Researcher: This site on the ferredoxin subunit of vanillate O-demethylase, from Actinomycetes, sets hydrophobic side chains beside acidic loops. How does a nanobody cover the greasy parts while accommodating the charges?

The target is: MSLFGEPFTAKCLKSQKTVEVEEGQSLLQALLDAGIDMDYSCEGGVCGTCVVPLVSGEVDHQDEFLMDDEHETHMTTCVSRGIGEIEIDV

The starting nanobody is: QVQLVESGGGLVQPRGSLRLSCAASGFSSSFYSMSWYRQAPGKEREMVSTIRIGLDEENYSDSVKGRFTISRDNAKNTVYLHMNSLKPEDTAVYYCNAESRSENPWGQGTQVTVSS

A model of the two together, with the target as the first chain:
């Protein structure tokens, strides 16, 4: 188990990019590095500006913003991490 | 169970340097930040530096900016505090803290003493 999280893959369906998120790299940073425009504010998982639609895949949800039922269809990119491969609508 | 173990403290001369280590084990989920705090005798615990996943990865208190550097070694599950230009006012017990949604563990602390 990596201290700041295992690497994972995010398939970005709108941008048609596959983003490899490195060990200990946030999804938000990986998306910005790939040239995907992202909104963000607090980066702490509490404000909702980094929320994206989750189409498929398993996520370790670390935010304190989304309701439990919202975790089925959305994730935060600043603190939460995919497990293996996920698809997001960005 | 989560364990954070600090090491690297000791007695050092003014303007000297030390490297503190915080090794993590026993965690069942990852953390989105790790921080160094310190507590001098008779004072409240204060934040020294934080490293987190995200855009502003490293943060420092004003009292240590330019002198201390936080870094991480993901392969060793270890976070470091590189302390340079040490002053007697840096004398304190230094604590490591980690944060996730589910856990906020603390280490036992390591003593740093800067002789006057």

Modeller: All structures and binding effects here are computed predictions, not laboratory measurements. Numbering is sequential along each chain, without an antibody scheme. Each swap is made in the parent, meaning the best design so far.

Researcher: The binder's Arg101, in CDR3, rests against target Gln62, hydrogen-bonds to it through the main chain, and also bonds to the backbone of target Asp63. Could R101Y weaken the interaction?

Modeller: Yes, it is predicted to weaken it, so the parent stays. Tyrosine keeps the Gln62 bond and lies along target Gln62, Asp63 and Glu64, but the Asp63 bond goes. Elsewhere, binder Arg52 settles against target Glu43, while binder Leu55 leaves target Leu28. The ring may fit this polar loop poorly.

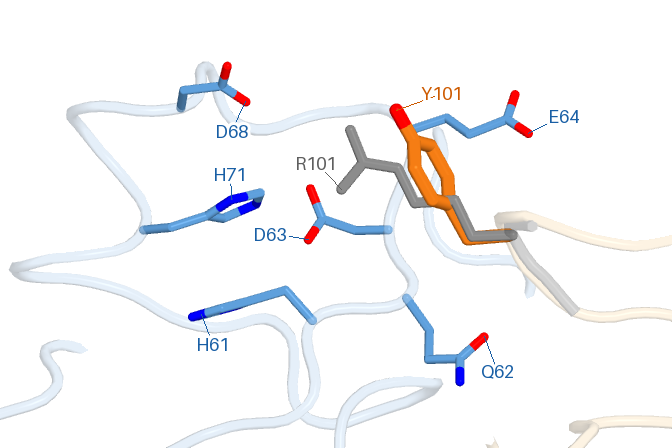
R101Y near target Gln62, Asp63 and Glu64, with the old side chain gray, the new one orange and target residues blue. Only one of the repeated predictions is pictured each time, with dashes for its possible hydrogen bonds; the discussion ignores those that don't recur across predictions.

Researcher: Ser28 in CDR1 only grazes target Met1. Is S28F a tighter or a looser binder than the parent?

Modeller: Far looser, by prediction, with no reliable bound arrangement. A rigid hydrophobic ring may disturb this loop, though serine's faint contact explains little.

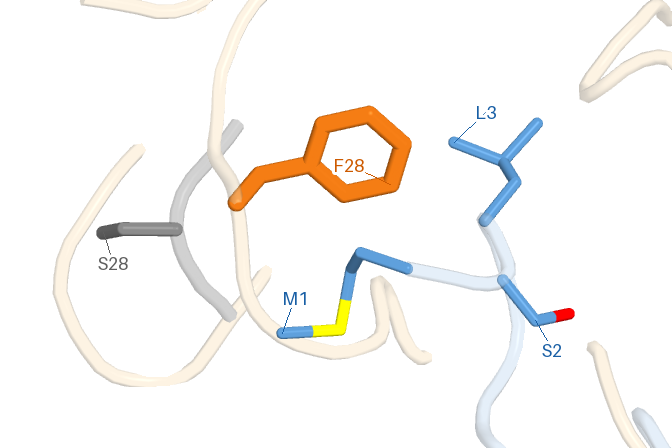
S28F laid onto the earlier design's pose, beside target Met1, Ser2 and Leu3.

Researcher: Its neighbour Ser29 brushes target Met1, Asp60 and Gln62. Does S29D undermine what the parent does well?

Modeller: Yes, it severely undermines predicted binding, and the nanobody cannot be placed with confidence. Repulsion between the new carboxylate and target Asp60 is a plausible cause.

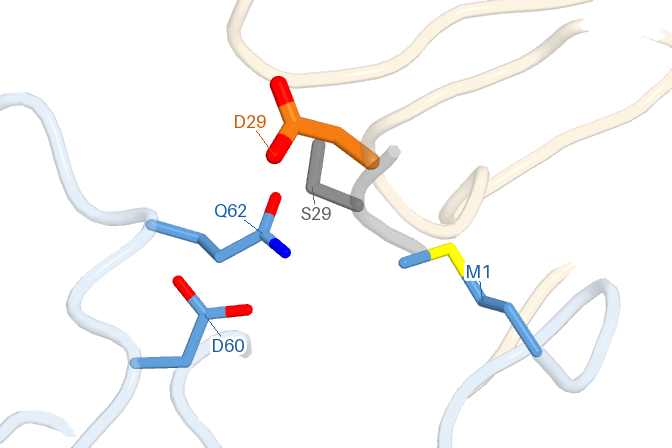
S29D with target Met1, Asp60 and Gln62.

Researcher: Arg52 in CDR2 hydrogen-bonds to the backbone of target Glu43. Does R52H compromise binding?

Modeller: No, it is a predicted improvement and becomes the parent. Histidine hardly reaches Glu43, but binder Ile53 gains a backbone hydrogen bond to target Ser26. The shorter side chain may let CDR2 seat better.

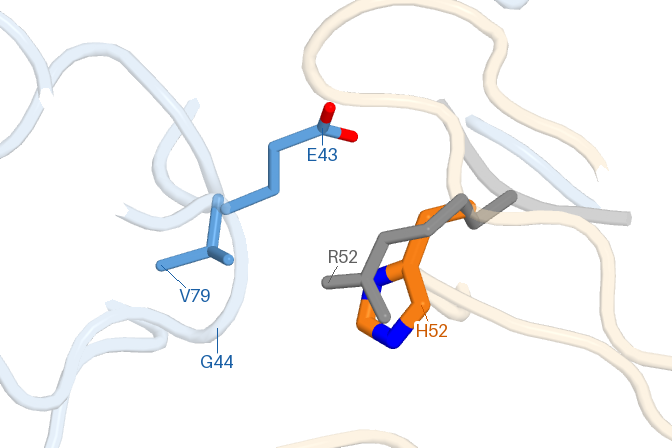
R52H with target Glu43, Gly44 and Val79.

Researcher: Binder Ser28 still just skims target Met1. Could S28R weaken the interaction?

Modeller: Unlikely; predicted binding stays similar, and the parent keeps serine. Arginine also only skims Met1. Since this long, flexible residue is tolerated, phenylalanine's problem is probably shape or hydrophobicity more than size.

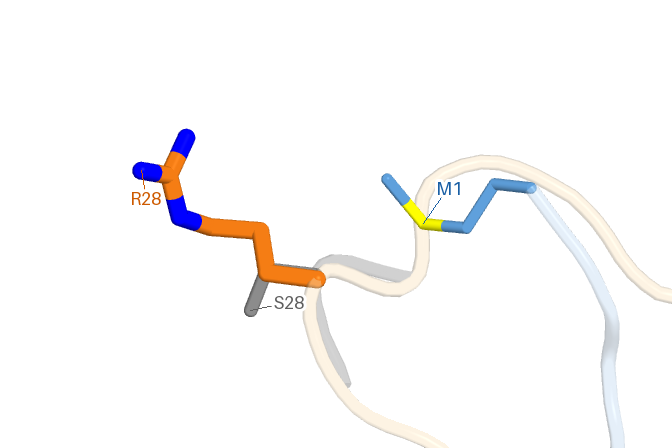
S28R beside target Met1.

Researcher: Ser33 in CDR1 lightly touches target Phe4. Does S33F make a tighter or a looser binder?

Modeller: A much looser one is expected, and no dependable complex emerges. There may be too little room for a ring beside Phe4.

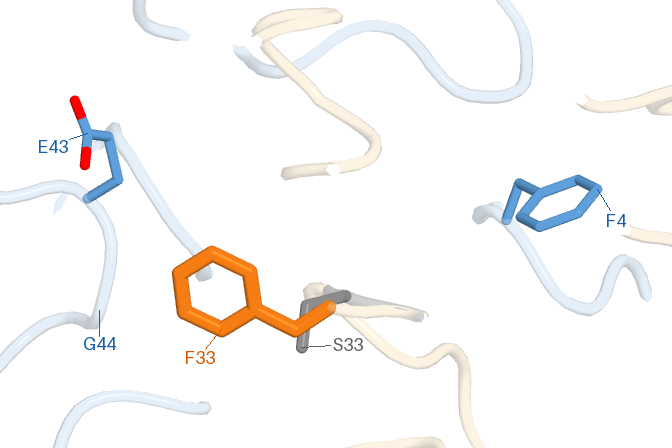
S33F with target Phe4, Glu43 and Gly44.

Researcher: Phe31 in CDR1 lies against target Leu3, and their backbones share a hydrogen bond. Does F31G undermine the parent's hold?

Modeller: Yes, badly, according to the prediction, which leaves the binding geometry uncertain. Glycine could still make a backbone bond, so the likelier costs are lost hydrophobic contact and a floppier loop.

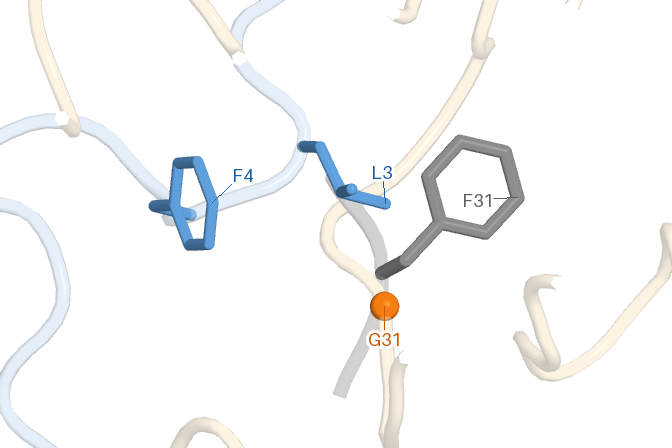
F31G with target Leu3 and Phe4.

Researcher: Leu55 in CDR2 nestles against target Leu28, Tyr40 and Glu43, with a backbone hydrogen bond to Glu43. Does L55N compromise binding?

Modeller: Yes, modelled binding suffers greatly, and no trustworthy placement remains. Asparagine is close to leucine in size, but its polar amide probably suits the Leu28 and Tyr40 surface poorly.

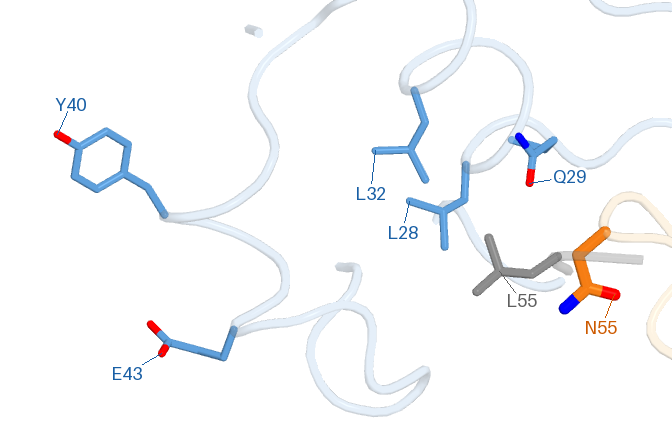
L55N with target Leu28, Tyr40 and Glu43.

Researcher: In the parent carrying His52, binder Arg101 retains its bonds to target Gln62 and Asp63. Could R101Y weaken the interaction in this setting?

Modeller: Yes, and here the predicted loss is large. Tyrosine contacts target Gln62, Glu64 and Val79, but both hydrogen bonds disappear, as does the one between binder Ile53 and target Ser26. Accommodating the ring may shift the nanobody enough to disturb CDR2.

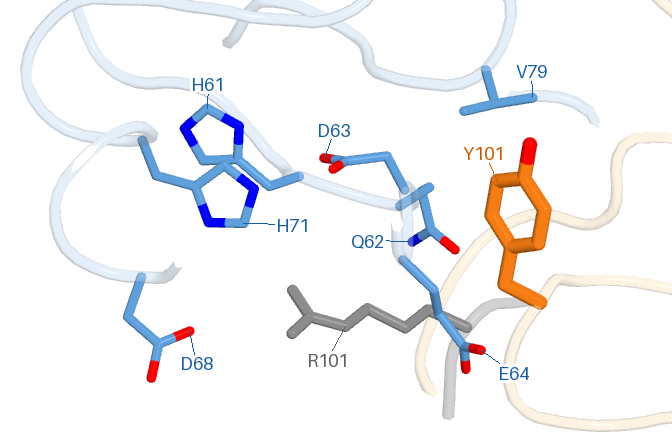
R101Y with target Gln62, Asp63, Glu64 and Val79.

Researcher: Ser100 in CDR3 makes glancing contact with target Gln62. Is S100N tighter or looser than the parent?

Modeller: Neither; computed affinity is about the same, and the swap is not kept. Asparagine remains marginal to Gln62. Binder Ser29 gains a hydrogen bond to that residue, without evident benefit.

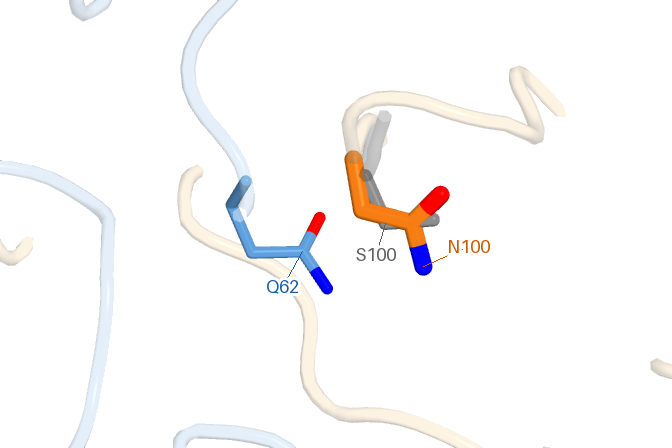
S100N beside target Gln62.

Researcher: R101E reverses the charge of the binder residue bonded to target Gln62 and Asp63. Does it undermine what the parent does well?

Modeller: No, it keeps pace in the prediction, though the parent retains arginine. Glutamate preserves the packing and backbone bond with Gln62 and loses the Asp63 bond. Neither that bond nor the positive charge seems essential, which points to the ring as tyrosine's problem.

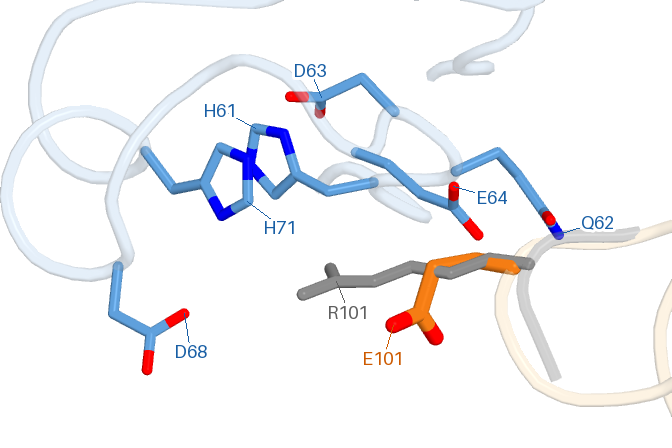
R101E with target Gln62, Asp63 and Glu64.

Researcher: Binder Ser29 sits at the fringe of target Met1, Asp60 and Gln62. Does S29Y compromise binding?

Modeller: No, predicted binding improves, and Tyr29 joins His52 in the parent. Tyrosine merely brushes Met1, so the contacts do not explain the gain.

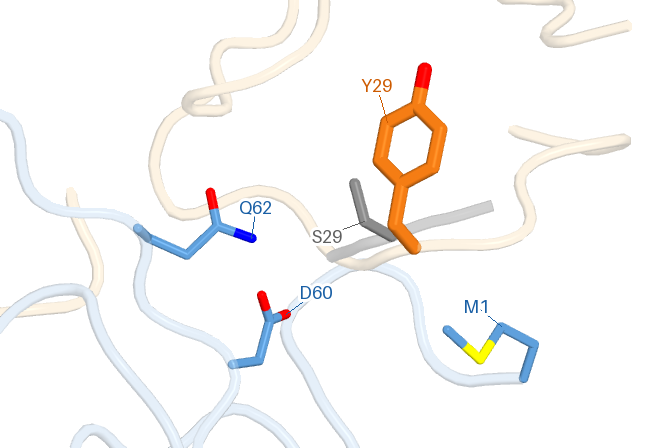
S29Y with target Met1, Asp60 and Gln62.

Researcher: Tyr32 in CDR1 leans on target Gln62 and Val79. Could Y32F weaken the interaction?

Modeller: Yes, weaker binding is predicted. Phenylalanine touches the same residues, so the hydroxyl seems to matter, although no specific contact shows why.

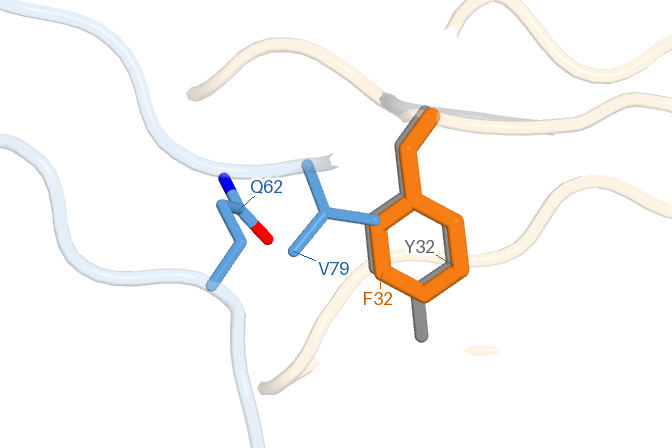
Y32F with target Gln62 and Val79.

Researcher: Ile53 in CDR2 presses against target Phe4 and Ser26, with a backbone bond to Ser26. Is I53L a tighter or a looser binder?

Modeller: Far looser, as modelled. Leucine contacts target Phe4, Gly24 and Ser26, but the hydrogen bond is lost. Isoleucine branches closer to the backbone, which may hold the loop in the shape that bond needs.

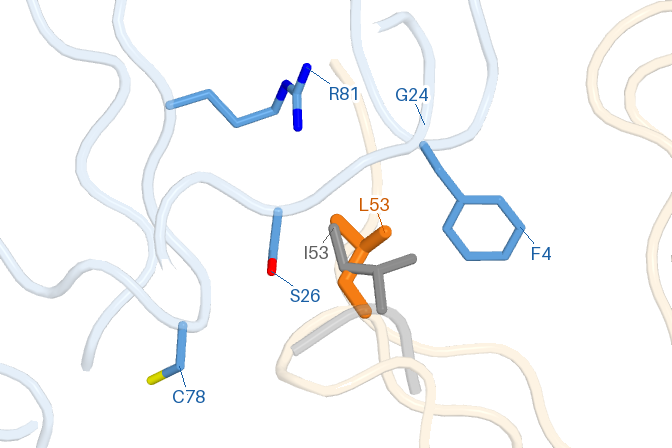
I53L with target Phe4, Gly24 and Ser26.

Researcher: Y32G removes the binder side chain that meets target Gln62 and Val79. Does it undermine the parent's hold?

Modeller: Yes, the predicted damage is severe, with no convincing bound orientation. Given the milder loss with phenylalanine, the ring probably provides both packing and support for the loop.

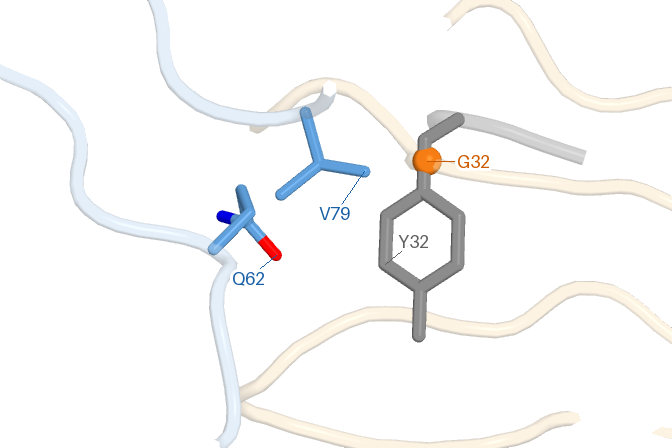
Y32G with target Gln62 and Val79.

Researcher: Ser102 in CDR3 has no consistent contact with the target. Does S102Y compromise binding?

Modeller: No, it is a computed improvement and is carried forward. Tyrosine lies against target Asp60 and hydrogen-bonds to it, while binder Asn74, in the framework, gains contact with target Glu23. The longer side chain probably spans a gap that serine cannot.

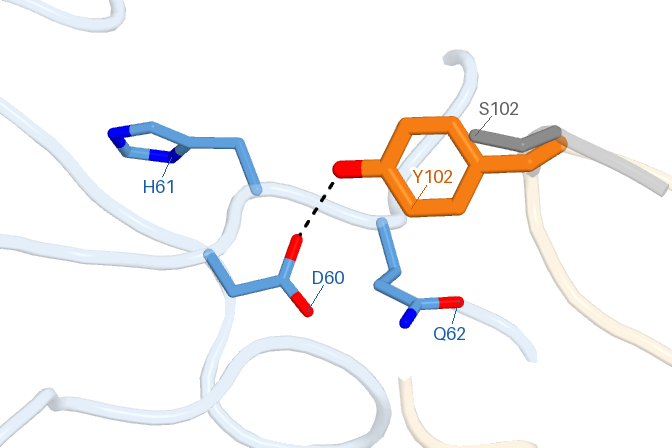
S102Y with target Asp60, His61 and Gln62.

Researcher: Which design is best overall?

Modeller: R52H+S29Y+S102Y, which is predicted to bind far better than the start and has a confidently modelled interface.

Its sequence is: QVQLVESGGGLVQPRGSLRLSCAASGFSYSFYSMSWYRQAPGKEREMVSTIHIGLDEENYSDSVKGRFTISRDNAKNTVYLHMNSLKPEDTAVYYCNAESRYENPWGQGTQVTVSS

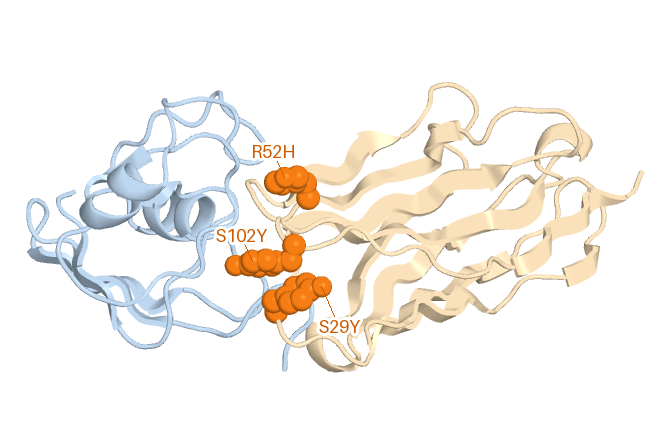
The whole final complex, with the target pale blue, the binder pale orange and the R52H+S29Y+S102Y side chains as orange spheres.

Researcher: What does this target want from a binder?

Modeller: The predictions favor a hydrophobic cradle for target Leu3 and Phe4, involving binder Ala24, Phe27, Phe31, Met34, Ile53 and Val79. Framework Arg72, Asn74 and Asn77 add hydrogen bonds to the target's backbone. Of all these, only Phe31 and Ile53 are probed by swaps, and both look worth preserving.

Elsewhere on the binder, they favor histidine over arginine at 52, hydrophobic leucine at 55 against target Leu28, and tyrosines at 29, 32 and 102, the last reaching target Asp60. Position 101 accepts arginine or glutamate, each with its backbone bonded to target Gln62.

They disfavor phenylalanine at binder positions 28 and 33, aspartate at 29, asparagine at 55, tyrosine at 101, and glycine in place of the rings at 31 and 32. Even conservative swaps, Y32F and especially I53L, carry a predicted cost.